Target, the ATP-dependent Clp protease adapter protein ClpS (possibly one domain of it): MTEHGFADVADPVVAPAKEKQKKRENKKQPRYNVILWDDDDHSYDYVIGMMRKLFGHTIDRGFVIARQVDSQGKAICLTTTMEHAELKRDQIHAFGKDRHIDRCKGSMKATIEPAPGE

Starting binder, a 78-residue minibinder: MSEMEEFLSFSEEIVREYGEEFLKRARGYFSDKMLRKFEQMIERFLNISDDDEEEMALYLYIIILFVKEMAAEEKKSQ

The site on ClpS combined helical residues (Y44, D45, I48, R52, I59, D60, F63, R67 and D70) with loop residues (D38, D39, D40, H42, S43, R99, H100, I101 and R103). It was therefore rich in acids, with a greasy strip around I48, I59 and F63 and a basic residue, R67, near one edge.

The starting binder met this surface with helices 3 and 4. On helix 3, K33, R36 and K37 formed salt bridges with the target's acidic residues, M34 packed against R67, and R44 paired with D45 and D98. On helix 4, L58, Y61, I62, L65 and F66 covered the greasy strip, Y59 hydrogen-bonded to D45, and E69 paired with R67.

All structures and binding outcomes here were computed from predicted interfaces; none has been measured. Each variant was compared with the reference, meaning the best-ranked design up to that point, which at first was the starting binder.

## Variant 1: R44->L/Y61->H/F66->N

R44->L/Y61->H/F66->N was a far poorer predicted binder than the reference, which stayed unchanged. In the reference, binder R44 hydrogen-bonded to target S43 and formed salt bridges with D45 and D98, Y61 packed on I59 and D60, and F66 packed on Y44 and F63. The variant had no reliably predicted placement on the target, so its new contacts cannot be described. Losing a positive charge beside acids and an aromatic ring beside greasy residues may have contributed, but the three effects cannot be separated.

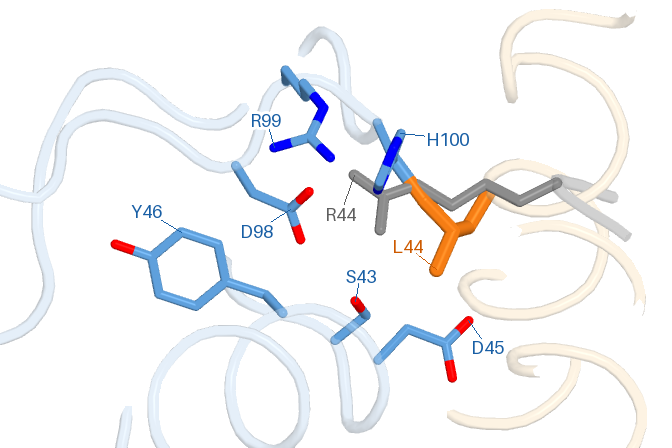
Close-up of R44->L, with the old side chain in gray, the new one in orange and target residues, including S43, D45, D98 and H100, in blue. In every panel, a dashed line is a polar contact in that particular model; the text follows the consensus of the predictions, so the two can differ.

## Variant 2: M34->Y/R44->H/Y61->R

M34->Y/R44->H/Y61->R was predicted to bind better, and all three substitutions were carried into the new reference. Binder Y34 still packed on target R67, as M34 had. H44 kept its packing on H100 but gave up R44's salt bridges with D45 and D98. R61 still packed on I59 and gained a salt bridge with D60, a plausible benefit of placing a positive charge beside an acid. Elsewhere, E55 paired with R99, while K37 lost its salt bridge with D70. No single substitution can be credited.

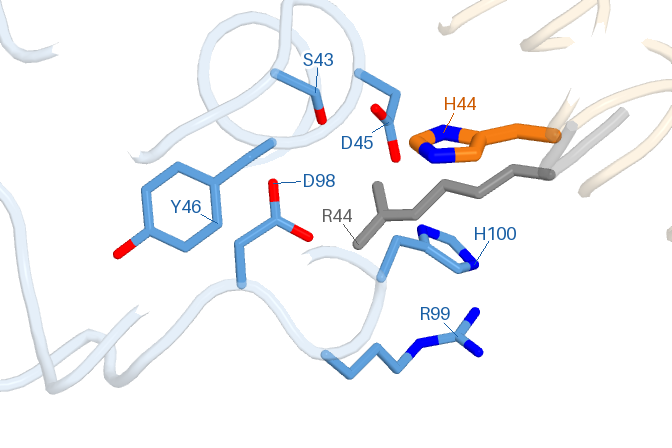
Close-up of R44->H, with target residues including S43, D45, D98 and H100.

## Variant 3: L60->H

L60->H ranked better than the reference and was carried forward. Neither L60 nor H60, on helix 4, had a steady contact with the target. Nearby, binder H44 gained a hydrogen bond to D45, while Y59 lost one to H100. These exchanges do not clearly explain the predicted gain.

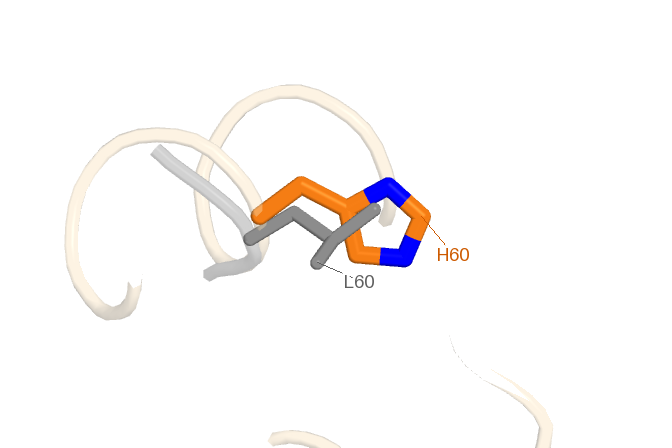
Close-up of L60->H, where no target residue is close enough to be drawn.

## Variant 4: A26->S/L58->W

A26->S/L58->W was predicted to bind worse, and the reference was kept. Residue 26, on helix 2, had no steady target contact before or after. On helix 4, L58 had packed on target I59, whereas W58 spread over D45, I48, G49 and I59. The larger side chain touched more of the target without a predicted benefit, perhaps because its bulk was hard to accommodate. This pair alone could not show which substitution was responsible.

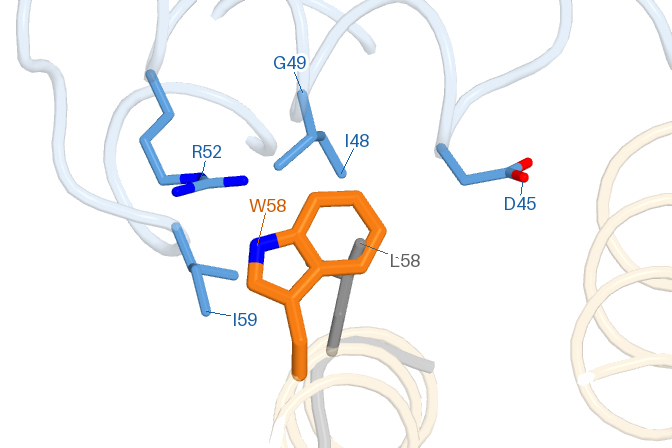
Close-up of L58->W from the paired variant, with target D45, I48, G49, R52 and I59.

## Variant 5: L58->W

L58->W, now tested alone against the same reference, also ranked worse and was not kept. W58 again covered target D45, I48, G49 and I59, where L58 had packed only on I59. H44 gained packing on D45, while M41 lost its packing on Y44. With no other substitution present, the predicted loss could be assigned to tryptophan at this position, and its size remained a possible reason.

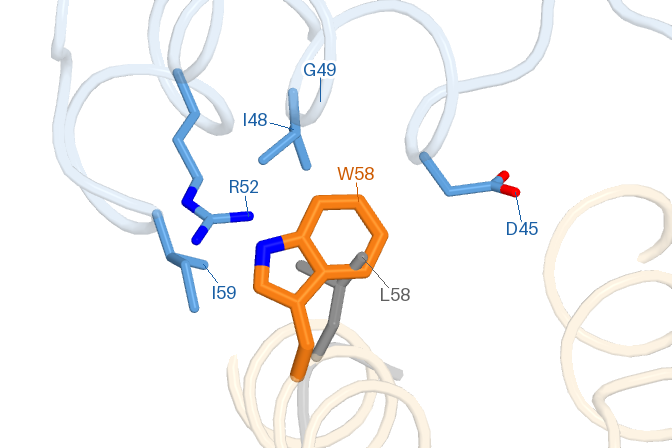
Close-up of L58->W as a single substitution, with target D45, I48, G49, R52 and I59.

## Variant 6: Y59->W

Y59->W was a far poorer predicted binder, so the reference stood. Binder Y59 had both packed on target D45 and hydrogen-bonded to it. With tryptophan, the complex could no longer be modelled with confidence, and no replacement contacts can be given. Both side chains are aromatic, but tryptophan is larger and lacks tyrosine's hydroxyl group, which may be why it was a poor substitute.

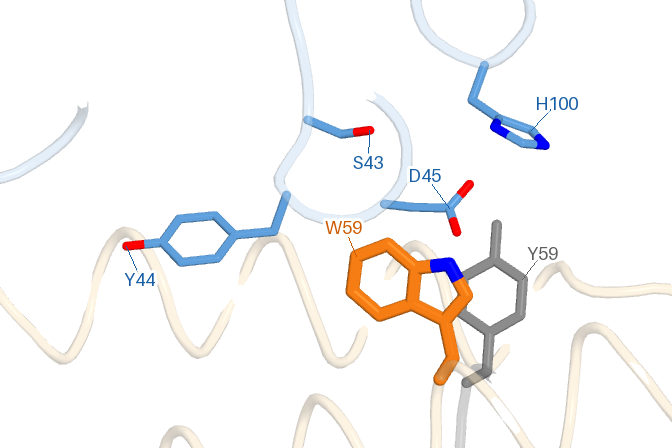
Close-up of Y59->W, with target S43, Y44, D45 and H100.

## Variant 7: H44->K/H60->E/E69->A

H44->K/H60->E/E69->A was predicted to bind far worse, and none of it was retained. K44 packed on target D45 and H100, hydrogen-bonded to S43 and formed a salt bridge with D45. Residue 60 still had no steady target contact. A69 packed on F63 and R67 but, being uncharged, could not keep E69's salt bridge with R67; E73 formed one instead. The new contacts looked favorable overall, so they do not account for so large a predicted loss.

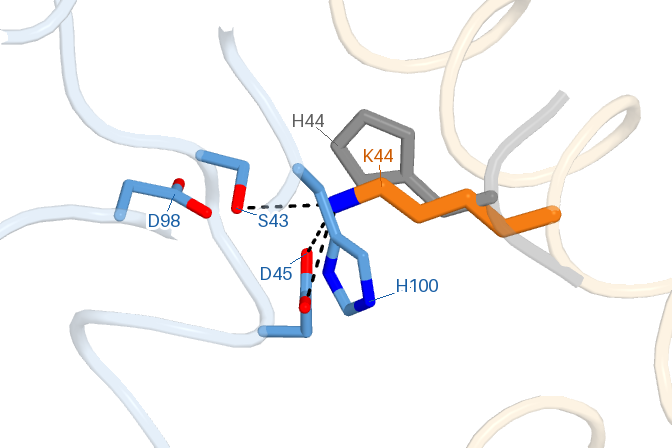
Close-up of H44->K, with target S43, D45, D98 and H100.

## Variant 8: L65->A

L65->A ranked far worse than the reference, which was unchanged. Binder L65 had packed on target D60 and F63 from helix 4. After the substitution, the predicted complex was too uncertain to describe any contact made by A65. Alanine's much smaller side chain probably filled too little of the space beside F63.

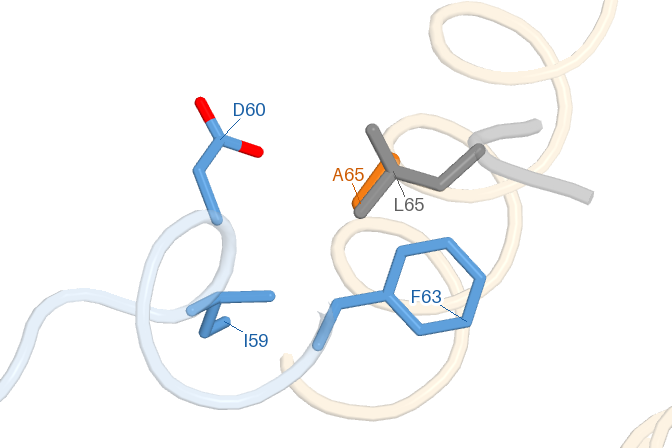
Close-up of L65->A, with target I59, D60 and F63.

## Variant 9: N47->A/L58->W

N47->A/L58->W was a poorer predicted binder, and neither change was adopted. Residue 47 lacked a steady target contact in both designs. W58 showed the same broad packing on target D45, I48, G49 and I59 as before. Y34 gained packing on Y44, H44 gained packing on D45, and K37 gained a hydrogen bond to the backbone of D39, yet the prediction still worsened. The result agreed with the single L58->W variant, although the effect of N47->A was not isolated.

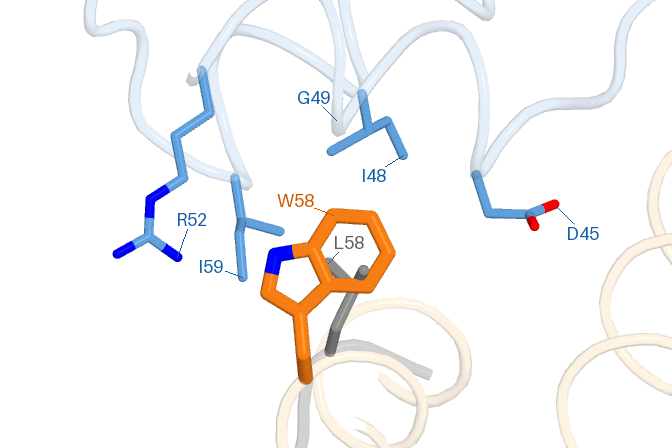
Close-up of L58->W alongside N47->A, with target D45, I48, G49, R52 and I59.

## Variant 10: L65->Y

L65->Y was predicted to bind far worse, leaving the reference in place. L65 had packed on target D60 and F63, but the tyrosine variant gave no dependable interface from which to read new contacts. Tyrosine is larger than leucine and carries a polar hydroxyl group, either of which may have suited this greasy contact poorly.

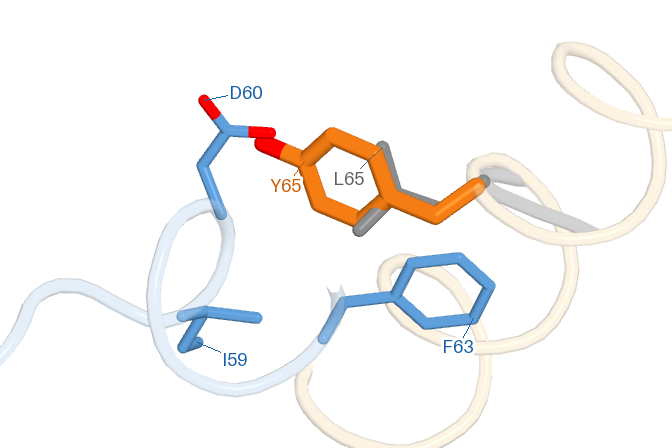
Close-up of L65->Y, with target I59, D60 and F63.

## Variant 11: K37->E/E55->G/L58->I

K37->E/E55->G/L58->I ranked far worse, and the reference was retained. Binder K37 had packed on target Y44 and hydrogen-bonded to the backbone of H42; E55 made only marginal contact with H100, and L58 packed on I59. The variant's placement was not predicted reliably. Replacing a positive charge with a negative one near target acids such as D38 and D70 was a likely handicap, but its share of the loss is unknown.

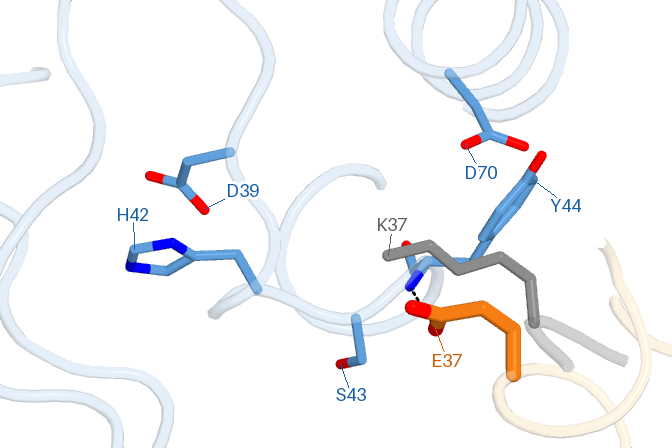
Close-up of K37->E, with target D39, H42, S43, Y44 and D70.

## Variant 12: K33->Q/K37->L/E69->L

K33->Q/K37->L/E69->L was a far poorer predicted binder and was set aside. In the reference, K33 formed salt bridges with target D38 and D70, K37 contacted H42 and Y44, and E69 paired with R67. No confident complex was predicted for the variant. All three substitutions removed a charge from a surface that carries charges of its own, which may explain the loss, though not how it was divided among them.

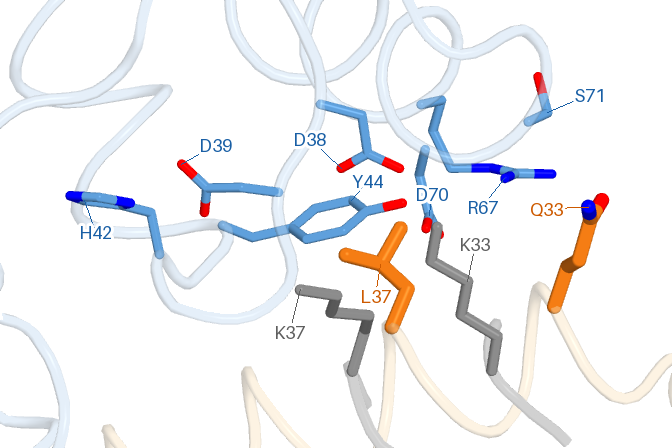
Close-up of K33->Q and K37->L laid onto the earlier design's pose, with target residues including D38, H42, Y44, R67 and D70.

## Variant 13: K37->S/E55->M/R61->P

K37->S/E55->M/R61->P was predicted to bind far worse, and the reference did not change. S37 still packed on target Y44 and hydrogen-bonded to its backbone, but the contact K37 had made with H42 was gone. M55 made no steady contact. P61 packed on I59 without R61's salt bridge to D60, and L58 lost its packing on I59. Proline fits poorly within a helix, a plausible source of disruption, but the three changes were not separated.

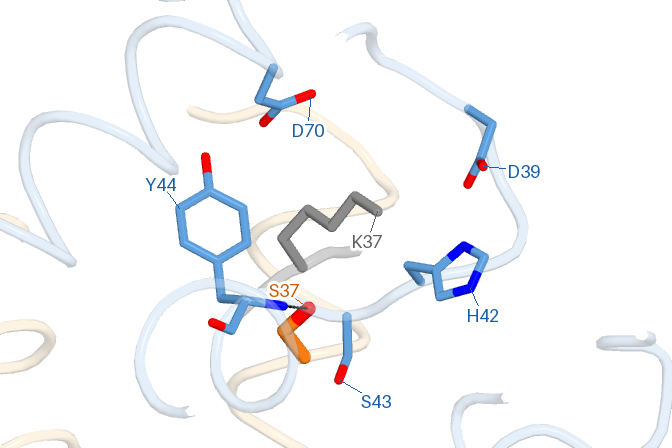
Close-up of K37->S, with target D39, H42, S43, Y44 and D70.

## Variant 14: Q40->A/L58->I/R61->K

Q40->A/L58->I/R61->K ranked far worse and was not carried forward. A40 lost Q40's slight contact with target S43 and I101, and I58 only grazed R52 and I59. K61 preserved both the packing on I59 and the salt bridge with D60, while K37 gained salt bridges with D38 and D70. Weaker packing by I58 may have mattered, but the contacts do not fully explain the size of the predicted loss.

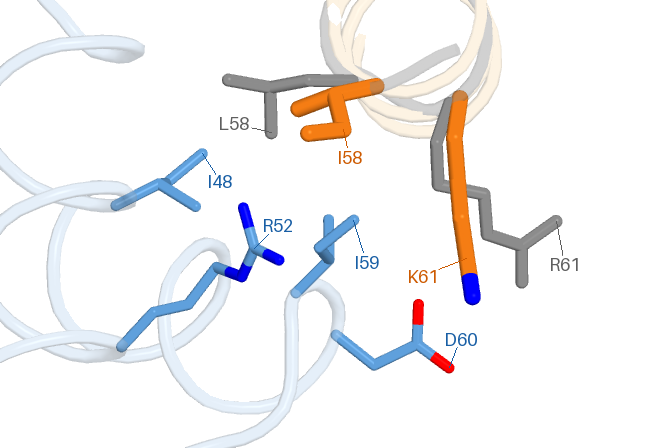
Close-up of L58->I and R61->K, with target I48, R52, I59 and D60.

## Variant 15: G28->L/M41->V

G28->L/M41->V was a better predicted binder, and both substitutions entered the reference. Residue 28, on helix 2, had no steady target contact in either form. V41, smaller than M41, made only marginal contact with target Y44 and D45. Meanwhile H44 gained packing on D45 and I101, and Y59 gained a hydrogen bond to H100. Those added contacts may have outweighed the weaker one at residue 41, but the pair was never separated.

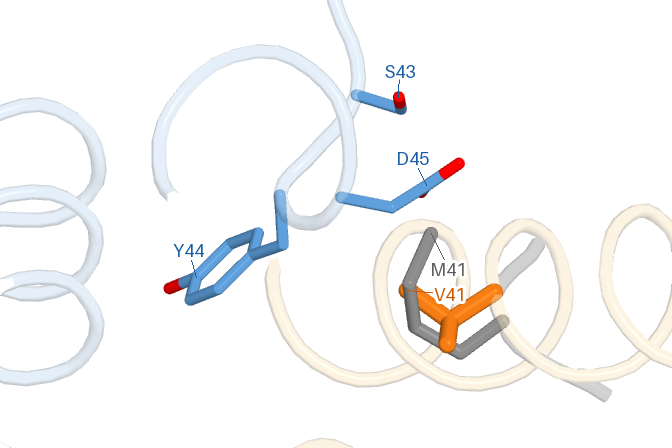
Close-up of M41->V, with target S43, Y44 and D45.

## Variant 16: F30->H/L58->W

F30->H/L58->W was predicted to bind worse than the updated reference, which was kept. F30, in a loop, had made slight contact with target R67; H30 made no steady contact. W58 again packed on D45, I48, G49 and I59. H44 lost its packing on I101, and Y59 lost its hydrogen bond to H100. These losses fit the poorer ranking, but cannot be assigned to one substitution.

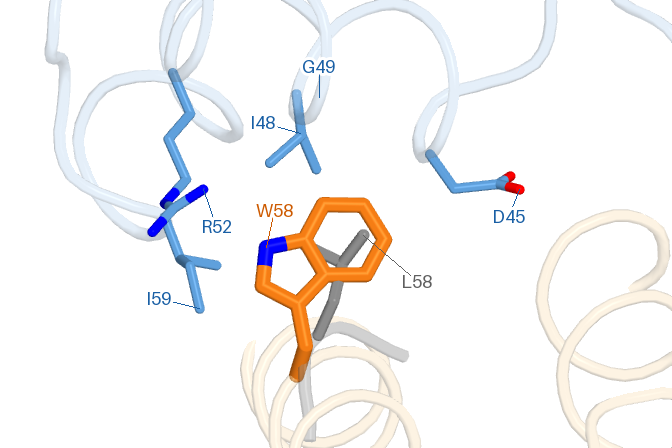
Close-up of L58->W alongside F30->H, with target D45, I48, G49, R52 and I59.

## Variant 17: M70->L

M70->L ranked better and became part of the reference. Residue 70, on helix 4, had no steady target contact before or after. K33 lost a hydrogen bond to the backbone of target D70, and Y59 lost one to H100. The listed contacts therefore offer no explanation for the predicted gain.

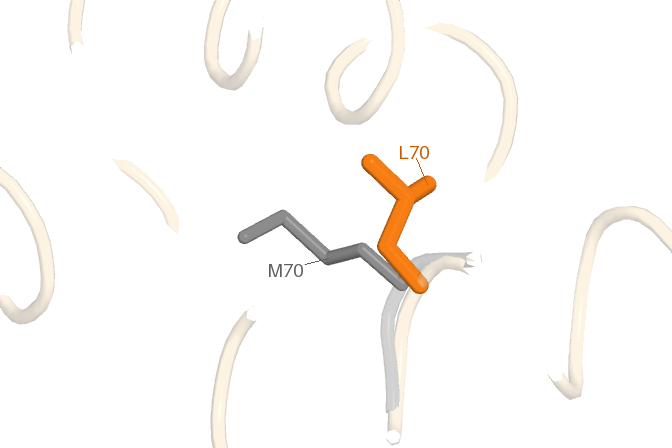
Close-up of M70->L, where no target residue is close enough to be drawn.

## Variant 18: I48->N/E69->K

I48->N/E69->K was a far poorer predicted binder, and the reference was retained. Binder residue 48, in a loop, only grazed target H100 in both forms. E69 had packed on R67 and formed a salt bridge with it; K69 kept the packing but set two positive charges close together. That repulsion was a likely factor. Y59 also lost its hydrogen bond to D45, and I48->N was not tested separately.

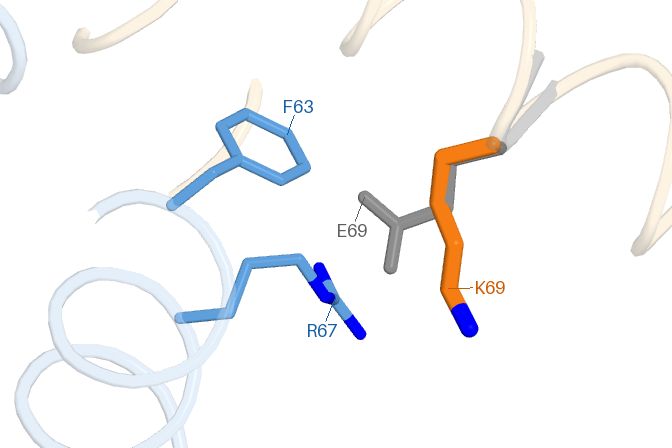
Close-up of E69->K, with target F63 and R67.

## Variant 19: L58->F

L58->F was predicted to bind about as well as the reference and was not adopted. F58 packed on target D45, I48, G49 and I59, whereas L58 had packed on I59 alone. The wider contact brought no clear predicted advantage, perhaps because leucine already served this greasy spot adequately.

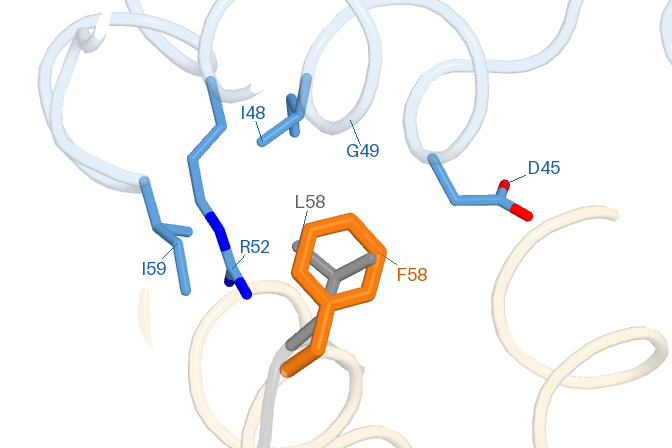
Close-up of L58->F, with target D45, I48, G49, R52 and I59.

## Final design

The best-ranked design was the reference after M70->L. It carried G28->L/M34->Y/M41->V/R44->H/L60->H/Y61->R/M70->L and was predicted to bind far better than the starting binder, with a confidently modelled interface.

Final binder: MSEMEEFLSFSEEIVREYGEEFLKRARLYFSDKYLRKFEQVIEHFLNISDDDEEEMALYHRIIILFVKELAAEEKKSQ

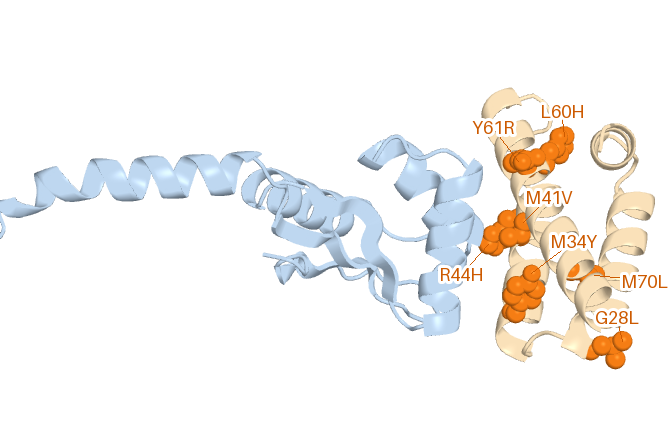
The whole final complex, with the target in pale blue, the binder in pale orange and the side chains that differ from the start as orange spheres.

## What this target wants from a binder

The predictions favor two helices that match the charges of ClpS while covering its greasy strip. On helix 3, they favor positive residues at 33 and 37, near target D38 and D70. Every replacement tried at these positions ranked far worse, though always in combination. Histidine at 44 served well beside D45, H100 and I101; leucine and lysine there appeared only in combinations that ranked far worse.

On helix 4, the clearest evidence concerns Y59 and L65. Tyrosine at 59 contacts D45, and the single change to tryptophan was strongly disfavored. Leucine at 65 packs on I59, D60 and F63, and both a smaller and a larger, more polar replacement ranked far worse alone. At 58, leucine is a sound choice against I59: phenylalanine was roughly equivalent, tryptophan was worse, and isoleucine remains unresolved. Arginine at 61 suits D60, and a negative residue at 69 suits R67, but support for both comes from combined changes.

The predictions advise against acids facing D38 and D70, positive charge facing R67, and extra bulk at 58 added simply to gain contact. Positions away from the interface also deserve testing: L60->H and M70->L each ranked better alone without touching the target steadily, for reasons the contacts do not reveal.